# Minibinder design review: a carboxymuconolactone decarboxylase-like target

The target is a carboxymuconolactone decarboxylase-like domain-containing protein from Pseudomonadota. Its site combines helices and loops, with charged side chains beside a hydrophobic patch, and a 78-residue minibinder lies against it with two helices. All structures and binding outcomes here are computed, and none has been tested by experiment.

Target sequence: MKMQDNKPFIDLVPPESAKGPRKVLYDDLERIRGAGRISNLFRAYGAFPELGQANFDRLNILLEKGTLSSRLKEAVMTALAVINHCDYCVSFHGTQMLQTGASQEEIQGARDFDPDRIGLCDKEQALFEYAMKANGDAHSIQFSDVANCKQLGATDSELVEILETVNTGNAFNTFAGALNVGADDFLTYAMDEYYAKHGRDER

Starting binder: SDEMERAFEEALEILDAQLRAVQDRQQEVAQALFGPSSRELKAASRKEAPQLVDQHDVIDFQIWLVLQAREEYREAQA

The two are predicted to dock like this:
Amino acid sequence: MKMQDNKPFIDLVPPESAKGPRKVLYDDLERIRGAGRISNLFRAYGAFPELGQANFDRLNILLEKGTLSSRLKEAVMTALAVINHCDYCVSFHGTQMLQTGASQEEIQGARDFDPDRIGLCDKEQALFEYAMKANGDAHSIQFSDVANCKQLGATDSELVEILETVNTGNAFNTFAGALNVGADDFLTYAMDEYYAKHGRDER
Amino acid sequence: SDEMERAFEEALEILDAQLRAVQDRQQEVAQALFGPSSRELKAASRKEAPQLVDQHDVIDFQIWLVLQAREEYREAQA
Repeated sequence: MKMQDNKPFIDLVPPESAKGPRKVLYDDLERIRGAGRISNLFRAYGAFPELGQANFDRLNILLEKGTLSSRLKEAVMTALAVINHCDYCVSFHGTQMLQTGASQEEIQGARDFDPDRIGLCDKEQALFEYAMKANGDAHSIQFSDVANCKQLGATDSELVEILETVNTGNAFNTFAGALNVGADDFLTYAMDEYYAKHGRDER
Repeated sequence: SDEMERAFEEALEILDAQLRAVQDRQQEVAQALFGPSSRELKAASRKEAPQLVDQHDVIDFQIWLVLQAREEYREAQA
């Protein structure tokens, strides 16, 4: 919430004020993501920290227990955030793509909905397309869509995993959007990218 | 001062509307790319998607500029 008058619709309790289950949640975020990395989305969940904890645990299972690459899952969530008009989530998941070693061009590929440009193997490109089709209309999925993924090596567990990625991305998009959650320090990704393209030499 | 704050608000409202139009188009493009659309529409949508991202980024920069100008104005008033 840098200089805009648009504030989150609920209070984001700072870490130094956190007590009880809220402190447990924030401590857990720092333990897993690093010191100081308590995202604004989970600070908003601080208003109901037991739910915040459940969603963070579910996300960690998705990211830690699955076999699909972090690159694929974060790229799907970046693309979903574009579709759902969640600028917070675009910035967040684009930043997470950087942490997988993605280039700016590969992050742009996710924002462009172009799995060929994201650095994914053939199996994971097909799963990206499957996820995007399912998100658009789950009832449009045909047996042939599933068969195509399986022919490229996707397992039943990986179909569950990518569909859960879609569900998680959409859930966080709705939450952040409906509460007007402001960008983390990670928003500098979008500004840094723009400066690299359009404004670097104007200084 | 009230006039300047209102001018910043009006500029941001215009930019937010422009951003929403780009975002709506991005949603339509995603639907065309992955839904039951013709080969021709998919090809056109594939071409349009990066143009929309560029437009989105330009509008984000314009919003950033207005926010910087408002911050400088508020600091000068202090």

Mutations always refer to the binder, and each mutant is built on and compared with the current lead.

## The helical faces and their edges

The predicted effect of A49N/L67M on binding is strongly negative. In the starting design, these helix 2 residues rest against target D112 and M3, respectively. The mutant cannot be placed reliably on the target, so its contacts offer no explanation.

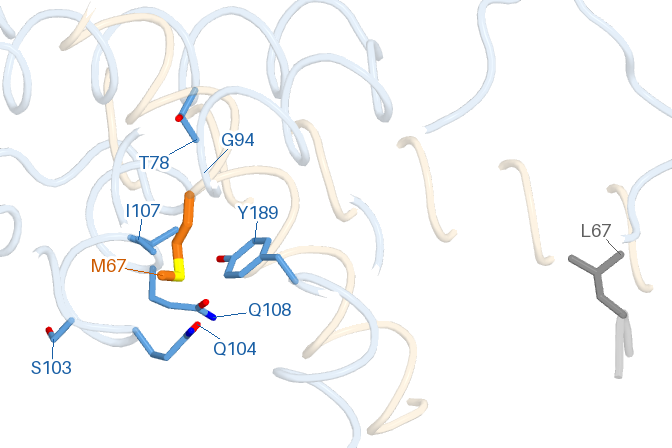
L67M is overlaid on the earlier pose with target residues including I107, Q108 and Y189, the old side chain in gray, the new in orange and the target's in blue. Only one of the repeated predictions is pictured each time, with dashes for its possible hydrogen bonds; the discussion ignores those that don't recur across predictions.

With D57Y/V58E, modelled binding gets better. On helix 2, position 57 trades a salt bridge with target R111 for a hydrogen bond to Q108 and packing against Q108, R111 and Y194. Position 58 has no lasting contact either way. Elsewhere, binder Q27 gains a hydrogen bond to the target I83 backbone, while binder R20 loses its bond to H85. The broader packing may help, though neither mutation is isolated. Both carry forward.

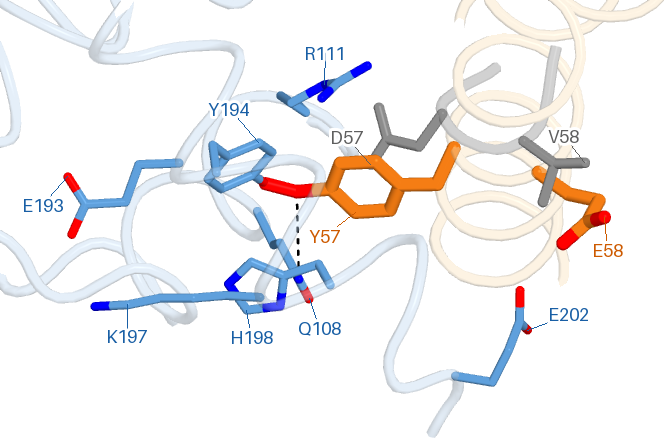
D57Y/V58E is shown with target Q108, R111 and Y194.

Under L19F/Q31M, interaction with the target is expected to be disfavoured. On helix 1, L19 only grazes target D87, whereas F19 lies against M1 and D87. M31 reaches target G136, where Q31 has no regular partner. The added contacts do not explain the loss, and the lead stands.

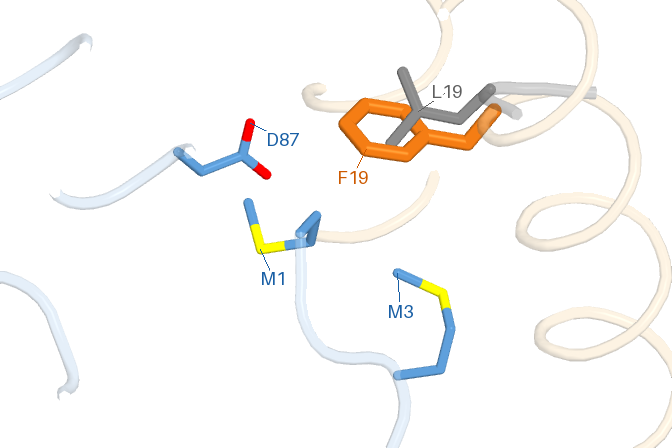
L19F is shown with target M1, M3 and D87.

Following R20L/D60I, the binder is predicted to hold the target more tightly. Position 20 on helix 1 just brushes target H85 before and after. On helix 2, D60 sits near the similarly negative target D87, while I60 packs against target F186 and A190. Replacing repulsion with hydrophobic contact is a plausible reason, although R20L may contribute. Binder D54 also gains a salt bridge to target K197, H56 a hydrogen bond to R111, and Y57 contact with E193. This mutant becomes the current lead.

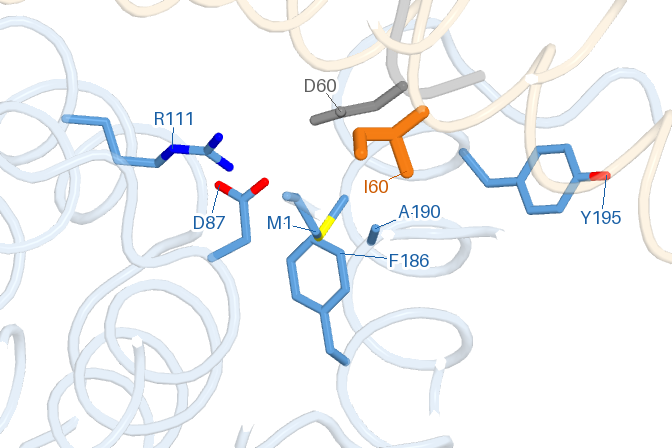
D60I is shown with target D87, F186 and A190.

## Polar contacts around target H85 and R111

The computed outcome of Q27I/H56S is a large loss of engagement. Isoleucine cannot make the side-chain hydrogen bond from binder Q27 to the target I83 backbone, and only skims that residue. Serine appears too short to replace the bonds from binder H56 to target D87 and R111. Helix 1 also loses contacts with target V82, D87 and F113. Neither mutation is kept.

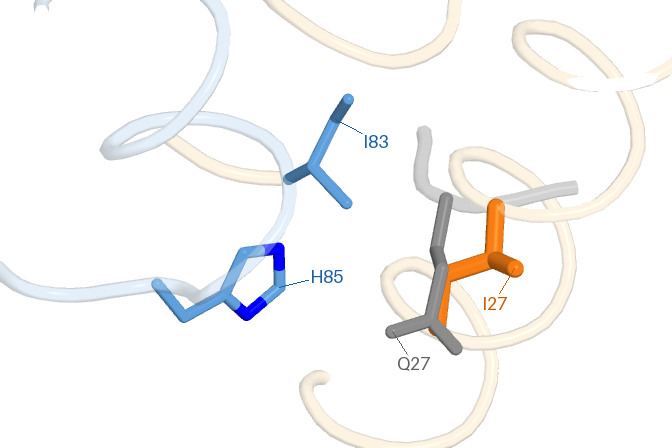
Q27I is shown with target I83 and H85.

The effect of Q23H/P50N on predicted binding is sharply negative. In the lead, binder Q23 lies against target H85, makes a backbone hydrogen bond with it and also bonds to D87, while binder P50 rests on D112. The mutant has no dependable modelled position, and either substitution could be responsible.

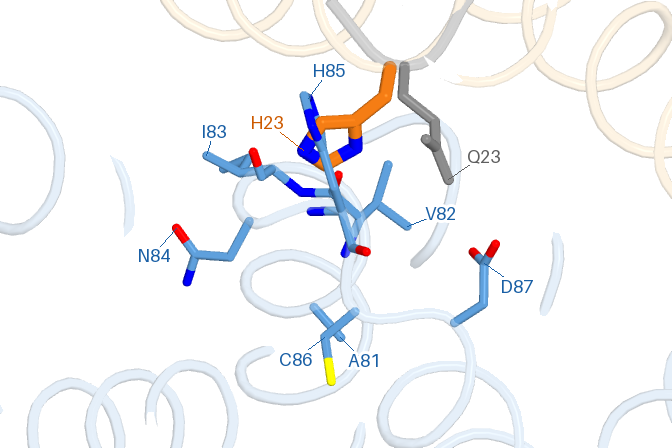
Q23H is overlaid on the earlier pose near target H85 and D87.

When it comes to R46E/L67A, modelled binding gets much worse. R46 on helix 2 donates hydrogen bonds to the backbone of target D112 and F113 and lies along D114. E46 keeps no stable contact, probably because glutamate cannot donate those bonds and faces an acidic loop. A67 gives up light contact with target M3 and L187, and binder I60 leaves F186. The lead is unchanged.

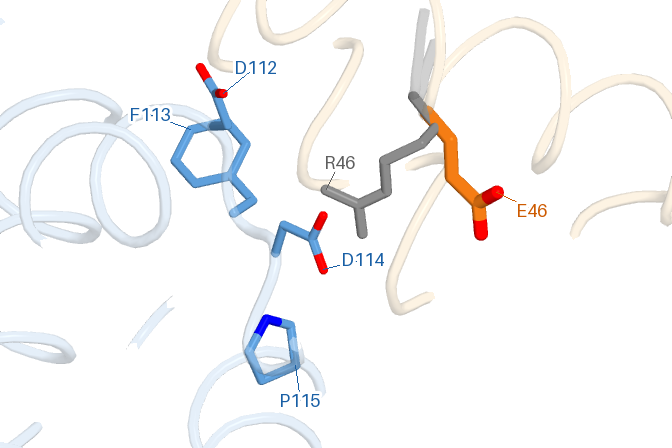
R46E is shown with target D112, F113 and D114.

Under Y57F/L67F, the predicted interaction is essentially unaffected. Without the hydroxyl, binder position 57 loses its hydrogen bonds to target Q108 and R111, but the ring still meets R111, E193 and Y194 and reaches K197. F67 settles against target L187. The hydroxyl therefore seems dispensable, unless F67 offsets its loss. The current lead stays.

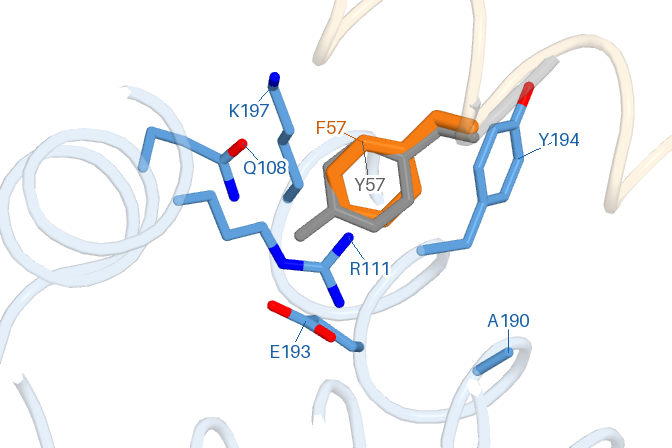
Y57F is shown with target Q108, R111, Y194 and K197.

## The target F113 patch and adjoining loop

Following F34R/E58K, the binder is expected to bind far less tightly. F34 on helix 1 nestles against target F113, E129 and M132, whereas binder E58 hardly reaches Y194. No reliable arrangement emerges for the mutant. A charge in the largely hydrophobic seat of F34 is a likely cause, but the charge reversal at 58 cannot be excluded.

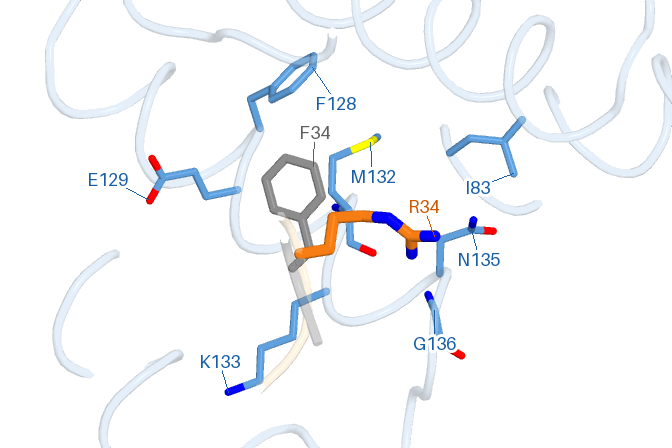
F34R is overlaid on the earlier pose near target E129, M132 and K133.

For Q23F/F34M, the predicted outcome is a large loss. Phenylalanine lacks the amide that binder Q23 presents to target H85 and D87, and methionine replaces the flat ring against target F113 and M132 with a flexible chain. Either could matter, but the modelled complex is too uncertain to tell.

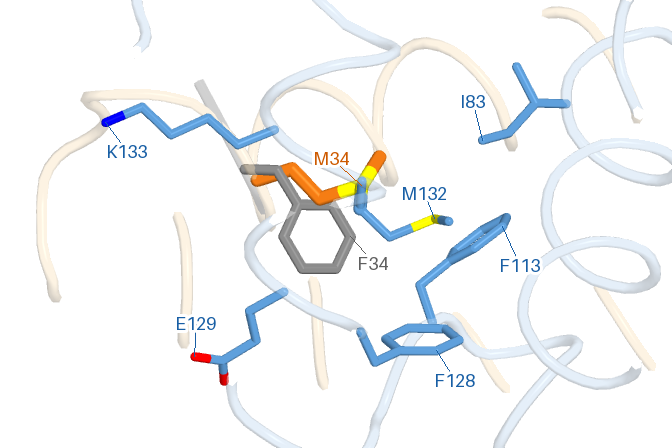
F34M is shown with target F113, E129 and M132.

The computed effect of A30L/R46K on binding is strongly negative. L30 on helix 1 touches target I83 and F113, as alanine does. K46 forms salt bridges with target D114 and D116 in place of arginine's backbone hydrogen bonds. The binder shifts, and its Q23 loses the bonds to target H85 and D87. Extra bulk at 30 may displace the helix, or positive charge alone may be insufficient at 46.

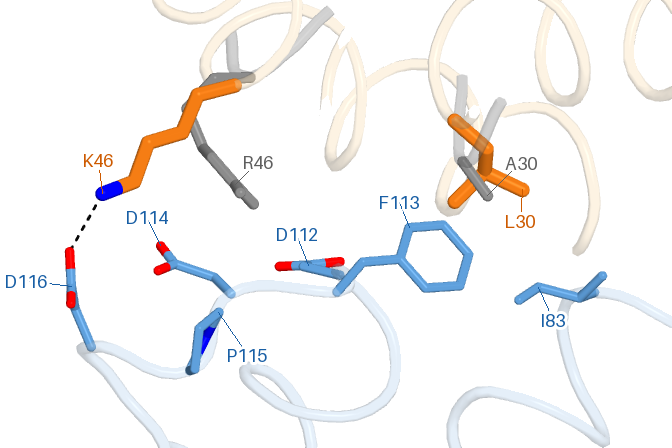
A30L/R46K is shown with target I83, F113, D114 and D116.

With R46E/Y57F, predicted binding gets much worse. E46 again lets go of the target loop, and F57 now lies against target Y194 and H198. Binder Q27 and H56 lose their hydrogen bonds to target I83 and R111, respectively. Since Y57F is tolerated alongside L67F, R46E is the likelier cause.

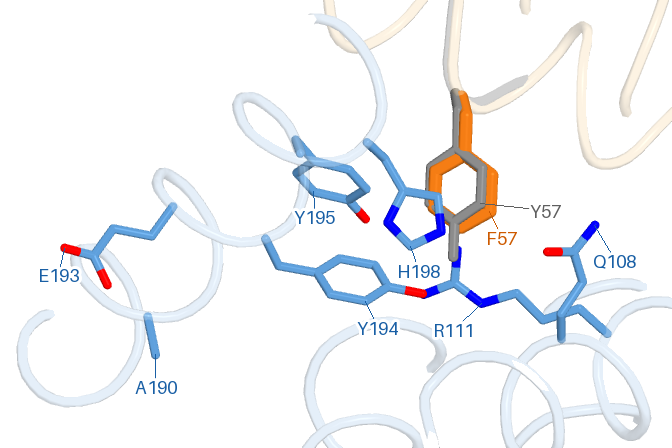
Y57F is shown with target R111, Y194 and H198.

Under L33R/R46Y, interaction is expected to be heavily disfavoured. L33R puts a charge where leucine covers target F113, and R46Y removes the guanidinium group suited to the backbone of D112 and F113. These explanations rest on the lead's structure, because the mutant finds no convincing placement.

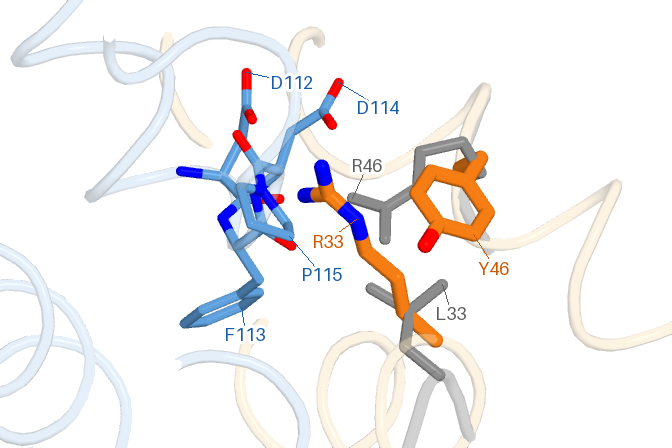
L33R/R46Y is overlaid on the earlier pose near target D112, F113 and D114.

Following F8V/F34M, the binder is predicted to bind much more weakly. Binder F8 has no consistent target contact, while F34 sits against target F113, E129 and M132. The mutant's position is unresolved. Every mutant lacking F34 fares badly, which suggests the ring matters, though F8V could affect the binder's own fold. No mutation in this section carries forward.

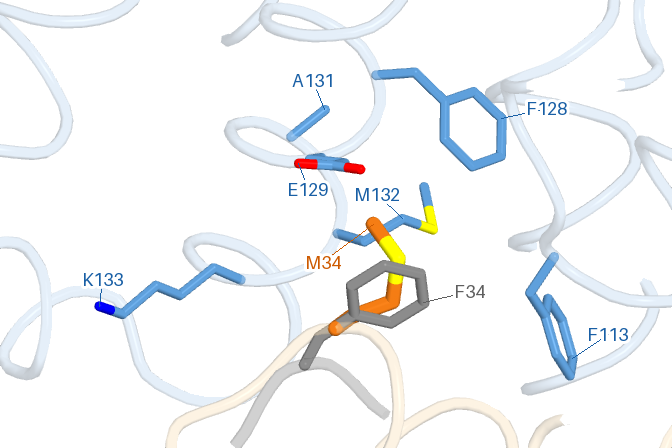
F34M is overlaid on the earlier pose near target F113, E129 and M132.

## The surface around target D112

The modelled outcome of V53S/Y57D is an improvement in engagement. On helix 2, V53 lies against the charged target residues R111 and D112, whereas S53 hydrogen-bonds to Q108 and D112. Position 57 returns to aspartate, giving up the tyrosine contacts and restoring the salt bridge with target R111, while binder H56 loses its bond to R111. Small polar side chains appear to suit this surface as a pair; aspartate alone is not shown to beat tyrosine. This mutant becomes the current lead.

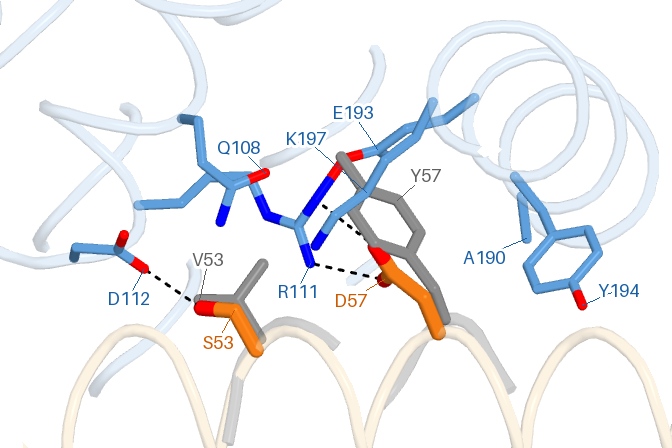
V53S/Y57D is shown with target Q108, R111 and D112.

The effect of A30Q/P50T on computed binding is strongly negative. Q30 keeps contact with target I83 and F113 and adds a hydrogen bond to the M132 backbone. T50 bonds to target D112, where proline simply packs. However, binder Q27 loses its bond to target I83, and binder V29 parts from F113. As with A30L, a larger residue at 30 may unsettle its neighbours, though losing the proline could also reshape helix 2. Neither mutation is kept.

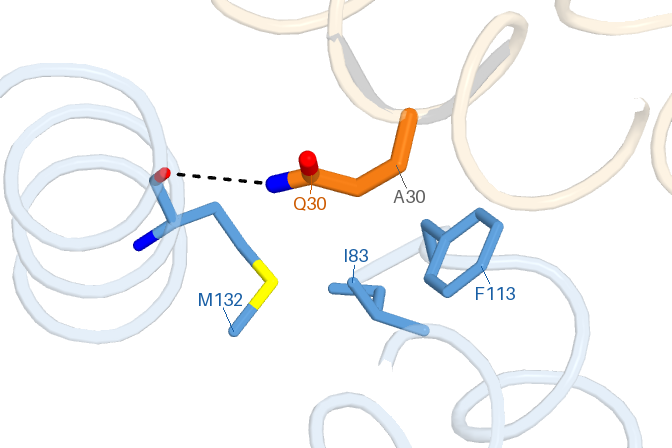
A30Q is shown with target I83, F113 and M132.

## The whole interface

The best design is the lead produced by V53S/Y57D. It differs from the start by R20L/V53S/V58E/D60I, and its predicted binding is far better, with a confidently modelled interface.

Final binder: SDEMERAFEEALEILDAQLLAVQDRQQEVAQALFGPSSRELKAASRKEAPQLSDQHDEIIFQIWLVLQAREEYREAQA

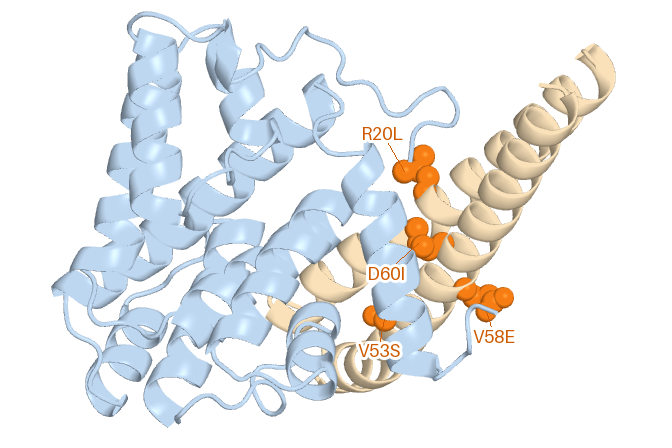
The final complex shows the target in pale blue and the binder in pale orange, with side chains that differ from the start as orange spheres.

On binder helix 1, the predictions favour glutamines at 23 and 27 for hydrogen bonds to target I83, H85 and D87. They also favour hydrophobic cover for target F113 from V29, a small A30, L33 and an aromatic F34. On helix 2, they favour arginine at 46 for the target D112 and F113 backbone, with A49 and P50 against D112. Polar S53, H56 and D57 match target Q108, D112, D87 and R111, although 57 also accommodates an aromatic ring. Binder F61 and L67 add packing against target Y195 and L187.

Because the mutations come in pairs, single-position preferences remain inferences. The predictions argue against acidic residues at binder positions 46 and 60, bulk at 30, charge at 33 or 34, and new contacts gained at the expense of the hydrogen bonds from Q23, Q27 and R46.